Student: Which surface of the target, a DksA/TraR C4-type zinc finger protein from Rhodospirillales, does this antibody Fv cover?

The target sequence is: MVKQKKFEIHRKKLQCLKQQLLSDSKSTYLTRKPVELDQTTVGRLSRIDALQVQAMQVETERRRKIGLQRIAGALKRLAEETFGDCLICGEKIEVRRLNHDPTVTSCITCARESR

The starting Fv is: VH: DVQLQESGPSLVKPSQTLSLTCSVTGDTKNFLAWSWIRKFPGNRLEYMGYVNSLGNSYYNPSLKSRISITRDTSKNQYYLDLNSVTTEDTATYYCANLAKGYWGQGTLVTVSA VL: DIVLTQSPATLSVTPGNSVSLSCRASQSIDDLLHWYQQKSHESPRLLIKYADELASGIPSRFSGSGSGTDFTLSINSVETEDFGMYFCQQSLGLTRTFGGGTKLEIK

A model of the two together, with the target as the first chain:
Amino acid sequence: MVKQKKFEIHRKKLQCLKQQLLSDSKSTYLTRKPVELDQTTVGRLSRIDALQVQAMQVETERRRKIGLQRIAGALKRLAEETFGDCLICGEKIEVRRLNHDPTVTSCITCARESR
Amino acid sequence: DVQLQESGPSLVKPSQTLSLTCSVTGDTKNFLAWSWIRKFPGNRLEYMGYVNSLGNSYYNPSLKSRISITRDTSKNQYYLDLNSVTTEDTATYYCANLAKGYWGQGTLVTVSA
Amino acid sequence: DIVLTQSPATLSVTPGNSVSLSCRASQSIDDLLHWYQQKSHESPRLLIKYADELASGIPSRFSGSGSGTDFTLSINSVETEDFGMYFCQQSLGLTRTFGGGTKLEIK
């Protein structure tokens, strides 16, 4: 109860980021499909450019899916009332870390040691 | 409710290995790291280290390679091994989850010839 | 290591009076300072987490304050059950450290 209100700002940020990533994924769907090239109209340089753009779009979607997985994990931790607890040592994650990235799972000390 | 209990020998000879077990009962779903702390005569507390839910351990550098903290998650047990003990290792040993503030009752270990 | 210095070493008080116990850290530890009580032949009992958060089941006469390097545990209207040792503990470093303790005794 009190703990849920303590992190309400972080919960709202996570929900906002989630919706933003879902919207971006939807808008780039057609550009991620395999490139089908018309042999009669596509020059060699034009085909290379199209393949390069598609490669960037596929990689962007992969990063977006990873972001969504991290957001889902953070929202789960909020629901289980374990948000803000370092998964390595169990202590509180610094508020400044959570304000910057509410999906982090470790405090700064443990994050440096795991490098 | 979560309860911790230390068990092991109360008397250990110098140069031997002190081995203690922490047995945990209750709902520990949010308990992520388990620590060993000892209290010397004269009320000085020393943090010894932890083992976490990922299986990683951390040790106080003052204990260096003498210490091992391990776990058996199937038994919900956490183990302390302290090698090559001397009389200076005489203390009351506690297991704890420091983040939640749960401590065992402690066990006095005396290191004496 | 982060050194925690507690003062005074011993504090004598008549029940009913209020006291404050000090813990000073050798470097800033933000709010990562916790307070424990330990009576004779008992295990430590968590009183205050993160400088000022009262632990579950702890009477409201206990309170904590401070951040950075200077921290205070306050006990309003000390009761006879409050006598014993009090320790601060920091959790910023991987090696947790404890203060040397303050003994609260009857005057």

Tutor: It mainly covers target loop residues 80 to 94 and helix residues 108 to 113. Numbering is sequential along each chain, not by an antibody scheme. All structures and binding effects here come from prediction rather than measurement.

Student: The first trial is heavy-chain N30S with light-chain Y50W. The asparagine touches target T82, while the tyrosine lies against target K92 and hydrogen-bonds to its backbone and to E91. What happens?

Tutor: Predicted affinity decreases, and no reliable pose emerges. Losing the tyrosine hydroxyl may matter, but the two effects cannot be separated.

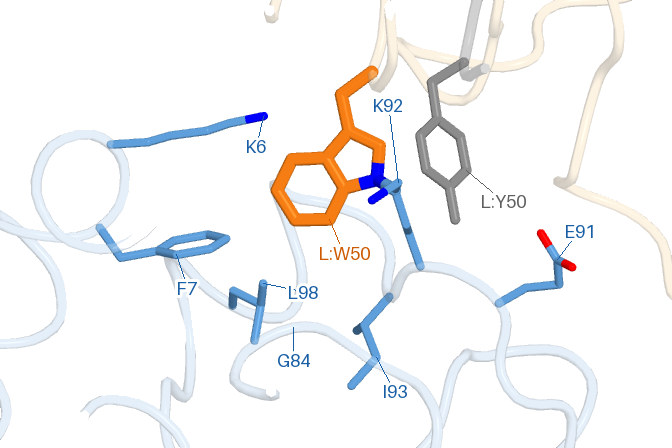
Light-chain Y50W near target E91 and K92, with the old side chain gray, the new one orange and target residues blue. The close-ups each come from a single predicted structure, whose polar contacts are dashed; some don't hold up in repeat predictions, and the text doesn't count them.

Student: What about heavy-chain A33I with light-chain S91K? The alanine rests on target C89, the serine on target E91.

Tutor: The pair is far inferior by the score, and its placement is uncertain. Branched isoleucine may need more room than C89 leaves.

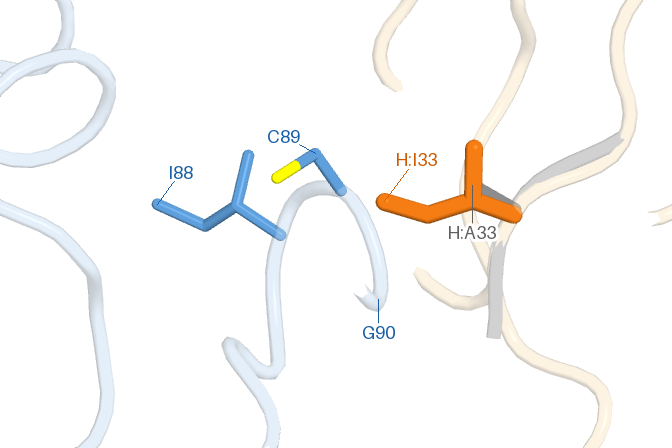
Heavy-chain A33I, overlaid on the earlier pose, near target C89.

Student: And light-chain L94R/R96G? The leucine contacts target T109 and E113; the arginine grazes target C89 and E91.

Tutor: It is predicted to impair binding. There is no dependable pose, though lost leucine packing on the helix is a plausible cost.

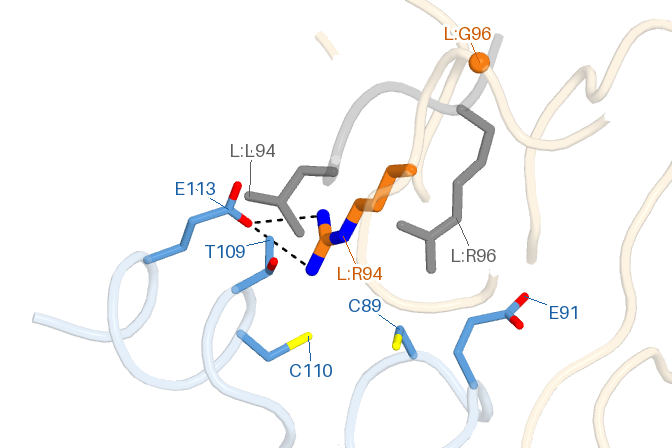
Light-chain L94R/R96G near target C89, E91, T109 and E113.

Student: Heavy-chain A99 sits against target G90 and E91. Suppose it becomes histidine, while light-chain Y50H replaces the partner of target E91 and K92?

Tutor: Predicted affinity falls. The modelled complex is too uncertain to show which histidine is responsible.

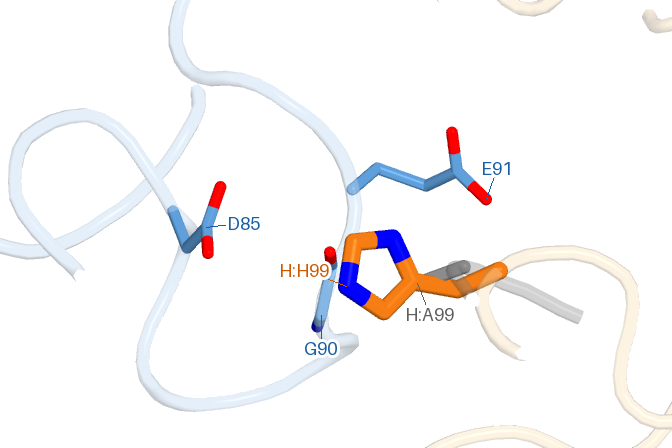
Heavy-chain A99H near target D85, G90 and E91.

Student: How does heavy-chain A99L fare at that site, alongside light-chain G93E, where the glycine brushes target T109?

Tutor: Predicted affinity decreases sharply, with no trustworthy pose. Leucine may crowd the loop, or glutamate may repel target E113.

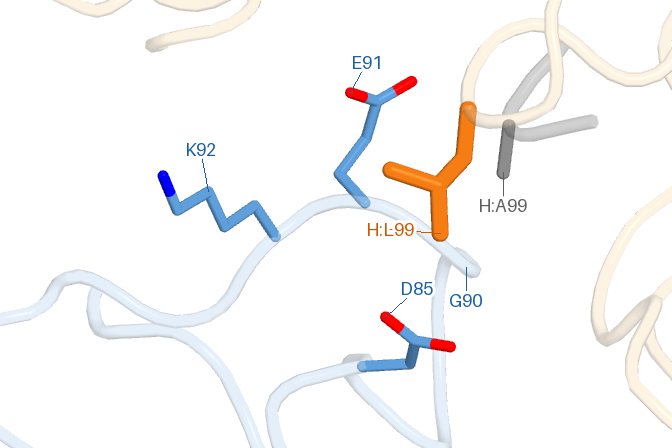
Heavy-chain A99L near target G90 and E91.

Student: And heavy-chain A99I with light-chain Y50D, again changing the contacts with target G90, E91 and K92?

Tutor: That is inferior by the score. The geometry is unresolved, but aspartate lacks the ring and could repel E91.

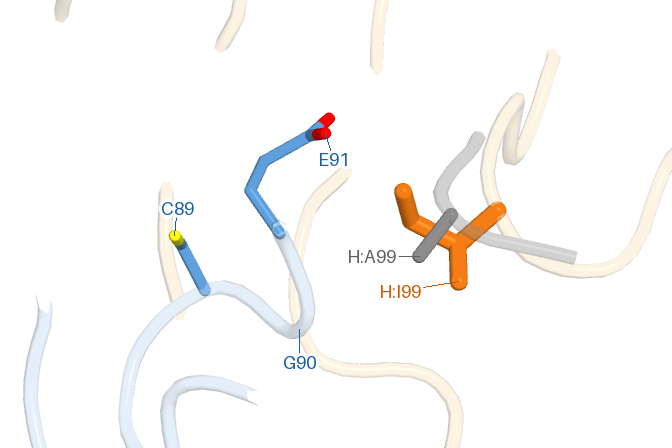
Heavy-chain A99I near target C89, G90 and E91.

Student: What of heavy-chain N56Q with light-chain L92Y? The asparagine has no stable contact, and the leucine's backbone hydrogen-bonds to target T109.

Tutor: Predicted affinity increases, so this replaces the start as the parent sequence, the basis for comparison. Glutamine grazes target I88, tyrosine keeps the backbone bond, and light-chain E53 gains a salt bridge to target K92. That bridge may help, but neither replacement clearly explains it.

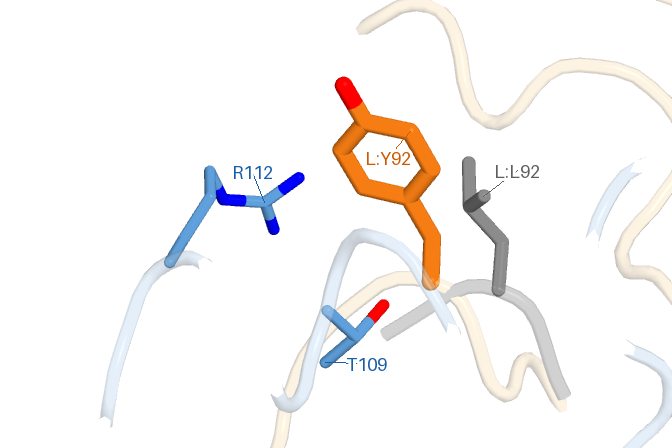
Light-chain L92Y near target T109 and R112.

Student: Light-chain Y50I/E53R changes that bridging glutamate and the tyrosine bonded to target E91 and K92. What follows?

Tutor: It is predicted to impair binding severely, and yields no credible pose. Isoleucine cannot make the side-chain hydrogen bonds, and arginine may repel K92.

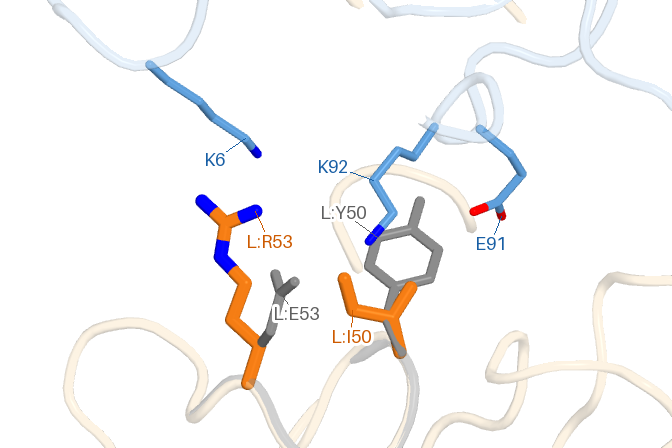
Light-chain Y50I/E53R, overlaid on the earlier pose, near target K6, E91 and K92.

Student: And light-chain L54R/Y92Q? The leucine has no lasting contact, while the tyrosine's backbone holds target T109.

Tutor: By the score, it is inferior. Arginine finds no partner, and glutamine loses the bond, only skimming target E94. The Fv shifts, breaking the hydrogen bond from heavy-chain N52 to target I88 and a salt bridge from heavy-chain K100 to target D85. These losses probably outweigh new loop contacts.

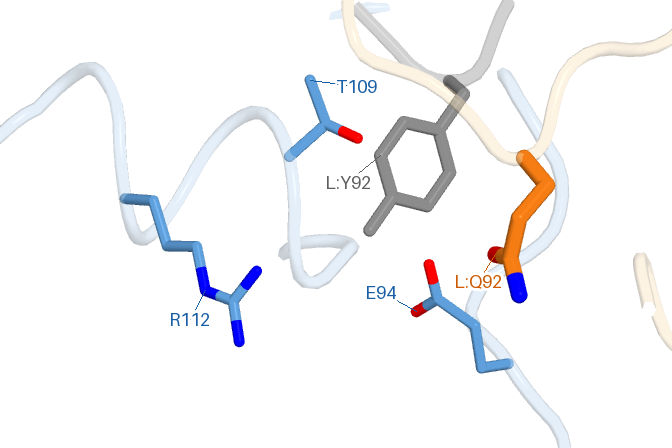
Light-chain Y92Q near target E94, T109 and R112.

Student: What about heavy-chain A99E with light-chain S91M, where both old residues touch target E91?

Tutor: Predicted affinity drops steeply. No pose is convincing, though another carboxylate beside E91 would plausibly be repelled.

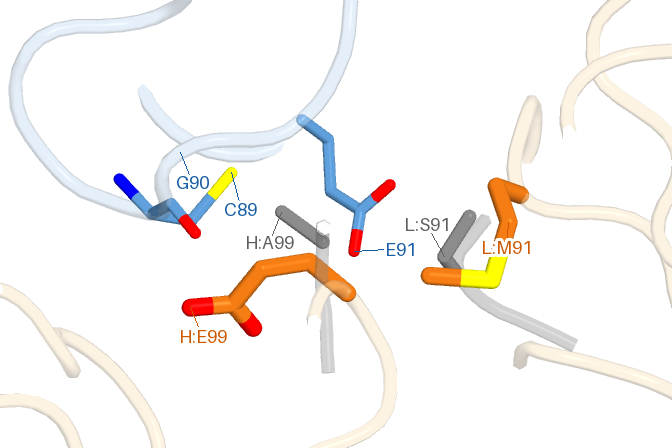
Heavy-chain A99E and light-chain S91M near target G90 and E91.

Student: In light-chain K49N/S91R, the old lysine forms a salt bridge with target E91 and the serine rests against it. How does that go?

Tutor: Predicted affinity is essentially unchanged, and the parent sequence stays. Asparagine loses contact while arginine takes over the bridge in a shifted pose, so one positive charge seems to substitute for another.

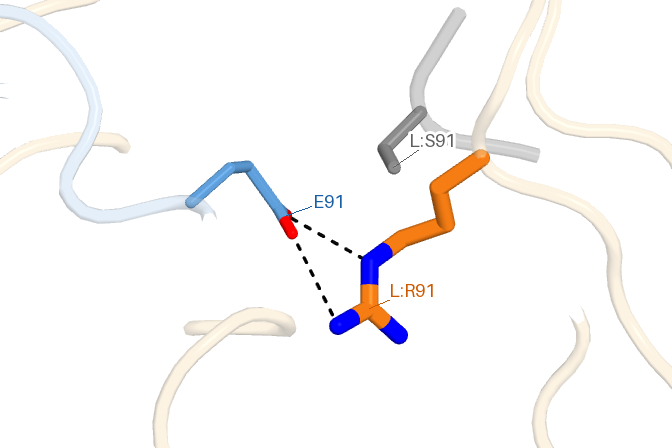
Light-chain S91R near target E91.

Student: And heavy-chain L54F/Q56E, where the old residues lightly touch target L87 and I88, respectively?

Tutor: This is predicted to impair binding. Phenylalanine still only skims L87, and glutamate has no stable contact. Heavy-chain L32 and A99 leave target G90, but packing grows elsewhere, so the cause is unclear.

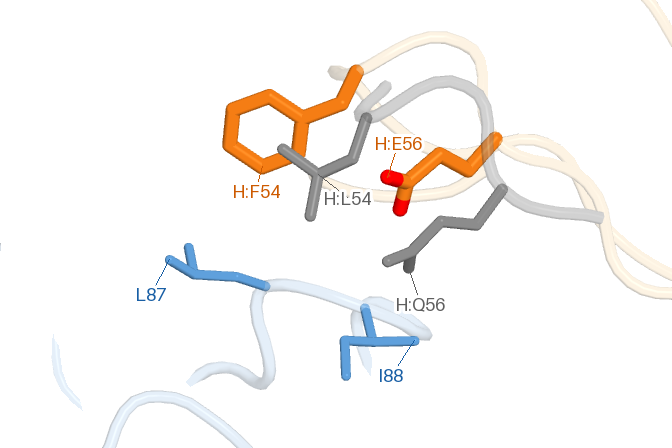
Heavy-chain L54F/Q56E near target L87 and I88.

Student: What about heavy-chain K29L with light-chain Y50F? The lysine grazes target E80; the tyrosine bonds to target E91 and K92.

Tutor: Predicted affinity decreases greatly, without a reliable pose. Phenylalanine lacks only the hydroxyl, which suggests that group matters, although the lysine replacement may contribute.

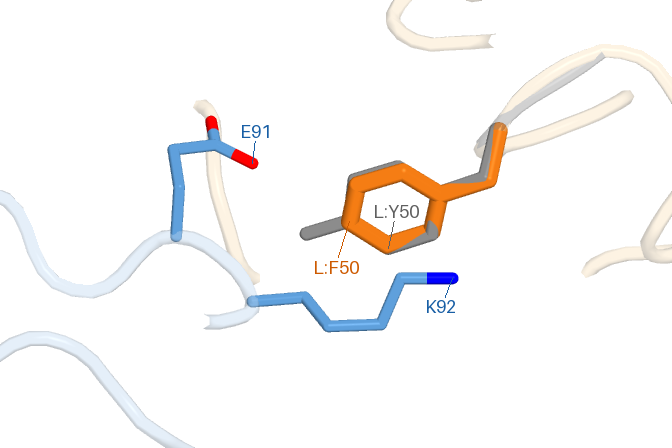
Light-chain Y50F, overlaid on the earlier pose, near target E91 and K92.

Student: Light-chain Y50R/Y92N replaces that same tyrosine and the one whose backbone holds target T109. What results?

Tutor: It scores as inferior. Asparagine keeps the backbone bond. In a shifted pose, arginine bonds to the backbone of target I93 but lies near positive K92. Repulsion there, and lost salt bridges from light-chain K49 and E53, may outweigh a new bridge from light-chain R96 to target E91.

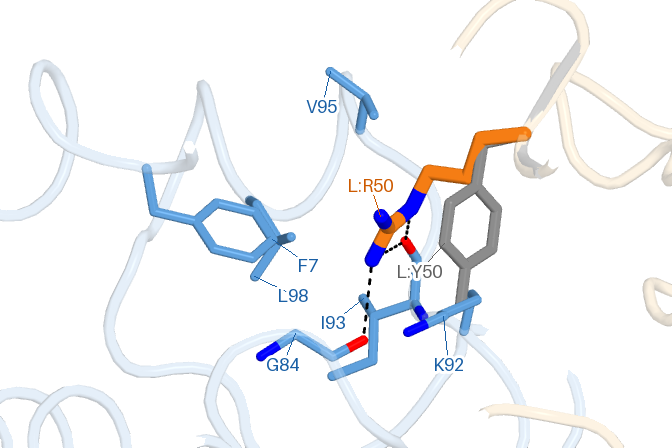
Light-chain Y50R near target K92 and I93, with the old binder overlaid on the new pose.

Student: And heavy-chain A33R/Y50L? The alanine lies against target C89, and this chain's tyrosine brushes target I88.

Tutor: It is predicted to impair binding greatly, leaving the pose undetermined. As with isoleucine, crowding at heavy-chain position 33 is a reasonable guess.

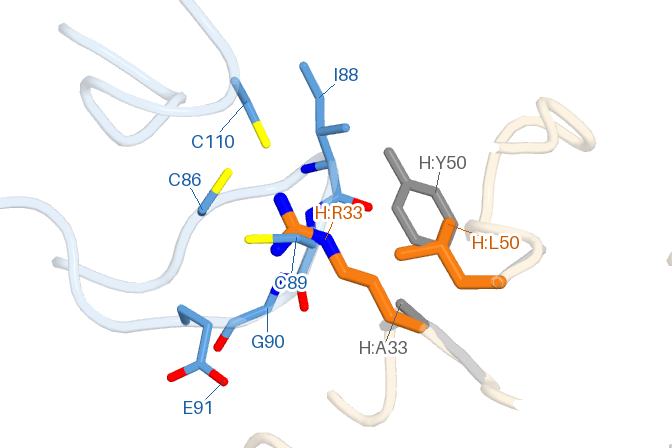
Heavy-chain A33R/Y50L, overlaid on the earlier pose, near target I88 and C89.

Student: Suppose heavy-chain A99H comes with light-chain Y50Q, changing the residues against target G90, E91 and K92?

Tutor: Predicted affinity decreases. The pose moves, with histidine touching only G90 and glutamine only K92. Both lose E91, and the tyrosine's hydrogen bonds vanish, which probably contributes.

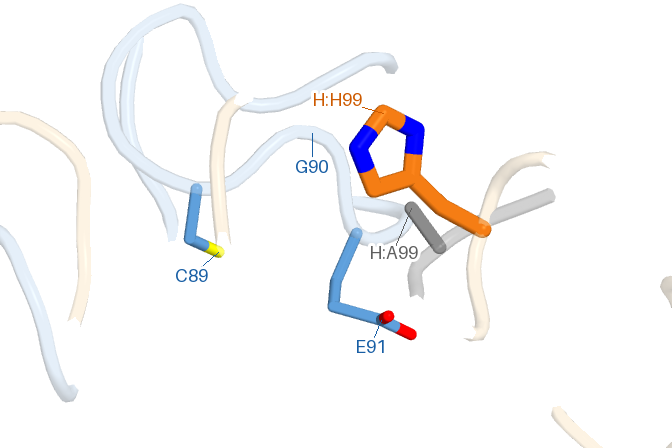
Heavy-chain A99H near target C89, G90 and E91.

Student: How about light-chain S91T/G93R? The serine contacts target E91, and the glycine just reaches target T109.

Tutor: It is superior by the score and becomes the parent sequence. In a shifted pose, threonine's backbone bonds to T109 and arginine forms a salt bridge with target E113. These helix contacts may outweigh losses on the loop, including the bridge from light-chain K49 to target E91.

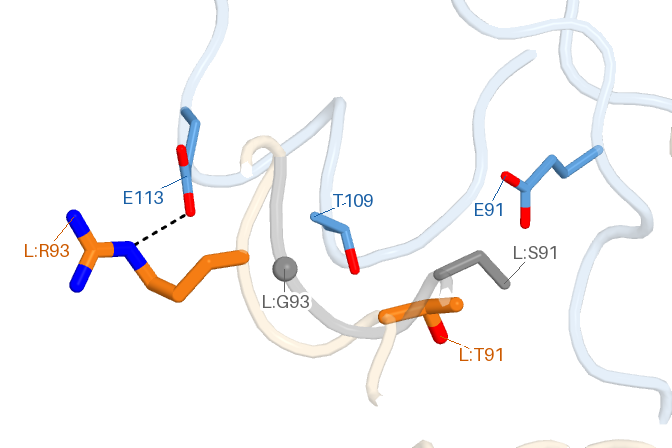
Light-chain S91T/G93R near target E91, T109 and E113.

Student: And light-chain D30S/L32K? The aspartate has no regular partner, and the leucine leans on target I108.

Tutor: The pair is predicted to improve binding and is kept. Serine remains unengaged, while lysine lies along target E94 and forms a salt bridge with it. Light-chain H34 and Y50 also pick up hydrogen bonds to target E91. Removing an acid and adding a base probably suits this acidic patch.

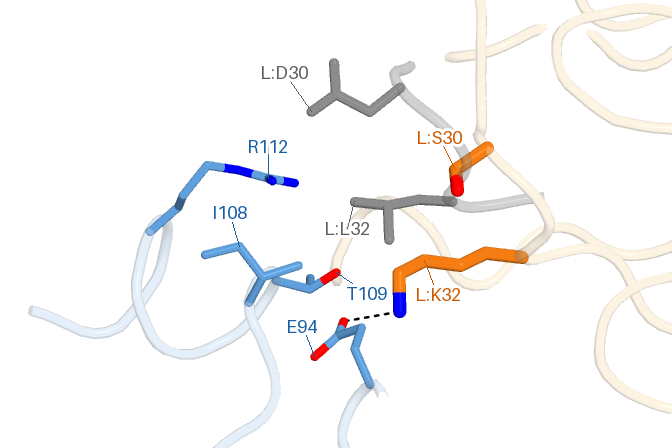
Light-chain D30S/L32K near target E94 and I108.

Student: Which design comes out best overall?

Tutor: That one, carrying heavy-chain N56Q and light-chain D30S/L32K/S91T/L92Y/G93R. It is far superior to the start by the score, with moderate confidence in its predicted interface.

Its sequence is: VH: DVQLQESGPSLVKPSQTLSLTCSVTGDTKNFLAWSWIRKFPGNRLEYMGYVNSLGQSYYNPSLKSRISITRDTSKNQYYLDLNSVTTEDTATYYCANLAKGYWGQGTLVTVSA VL: DIVLTQSPATLSVTPGNSVSLSCRASQSISDKLHWYQQKSHESPRLLIKYADELASGIPSRFSGSGSGTDFTLSINSVETEDFGMYFCQQTYRLTRTFGGGTKLEIK

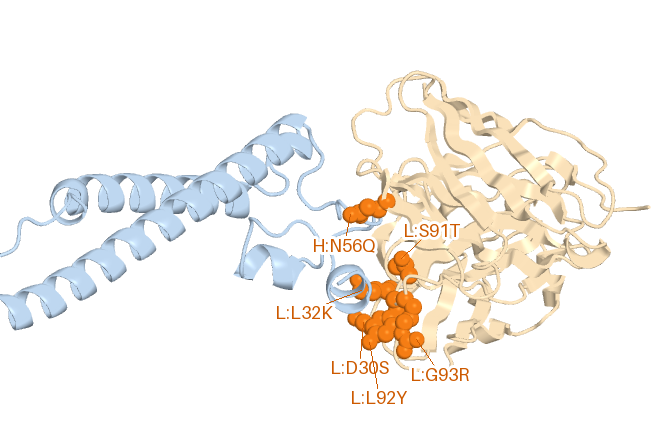
The final complex, with the target pale blue, the binder pale orange and side chains that differ from the start as orange spheres.

Student: So what does this target want from a binder?

Tutor: On the loop, the predictions favor small side chains at heavy-chain A33 and A99, against target C89 to E91, and tyrosine at light-chain position 50, offering both ring and hydroxyl to target E91 and K92. Around them, heavy-chain L32, Y50 and N52 cover target L87 and I88, while heavy-chain K100 and light-chain E53 complement the charges of target D85 and K92.

Toward the helix, they favor long basic side chains: light-chain K32 by target E94 and light-chain R93 by target E113, although that arginine ends up packing rather than forming a salt bridge. Light-chain Y92 and L94 add backbone hydrogen bonds to the helix, and the leucine adds packing.

They disfavor enlarging either alanine, replacing light-chain Y50, and placing like charges beside target E91 or K92. Every trial pairs two replacements, so each single-position preference remains an inference.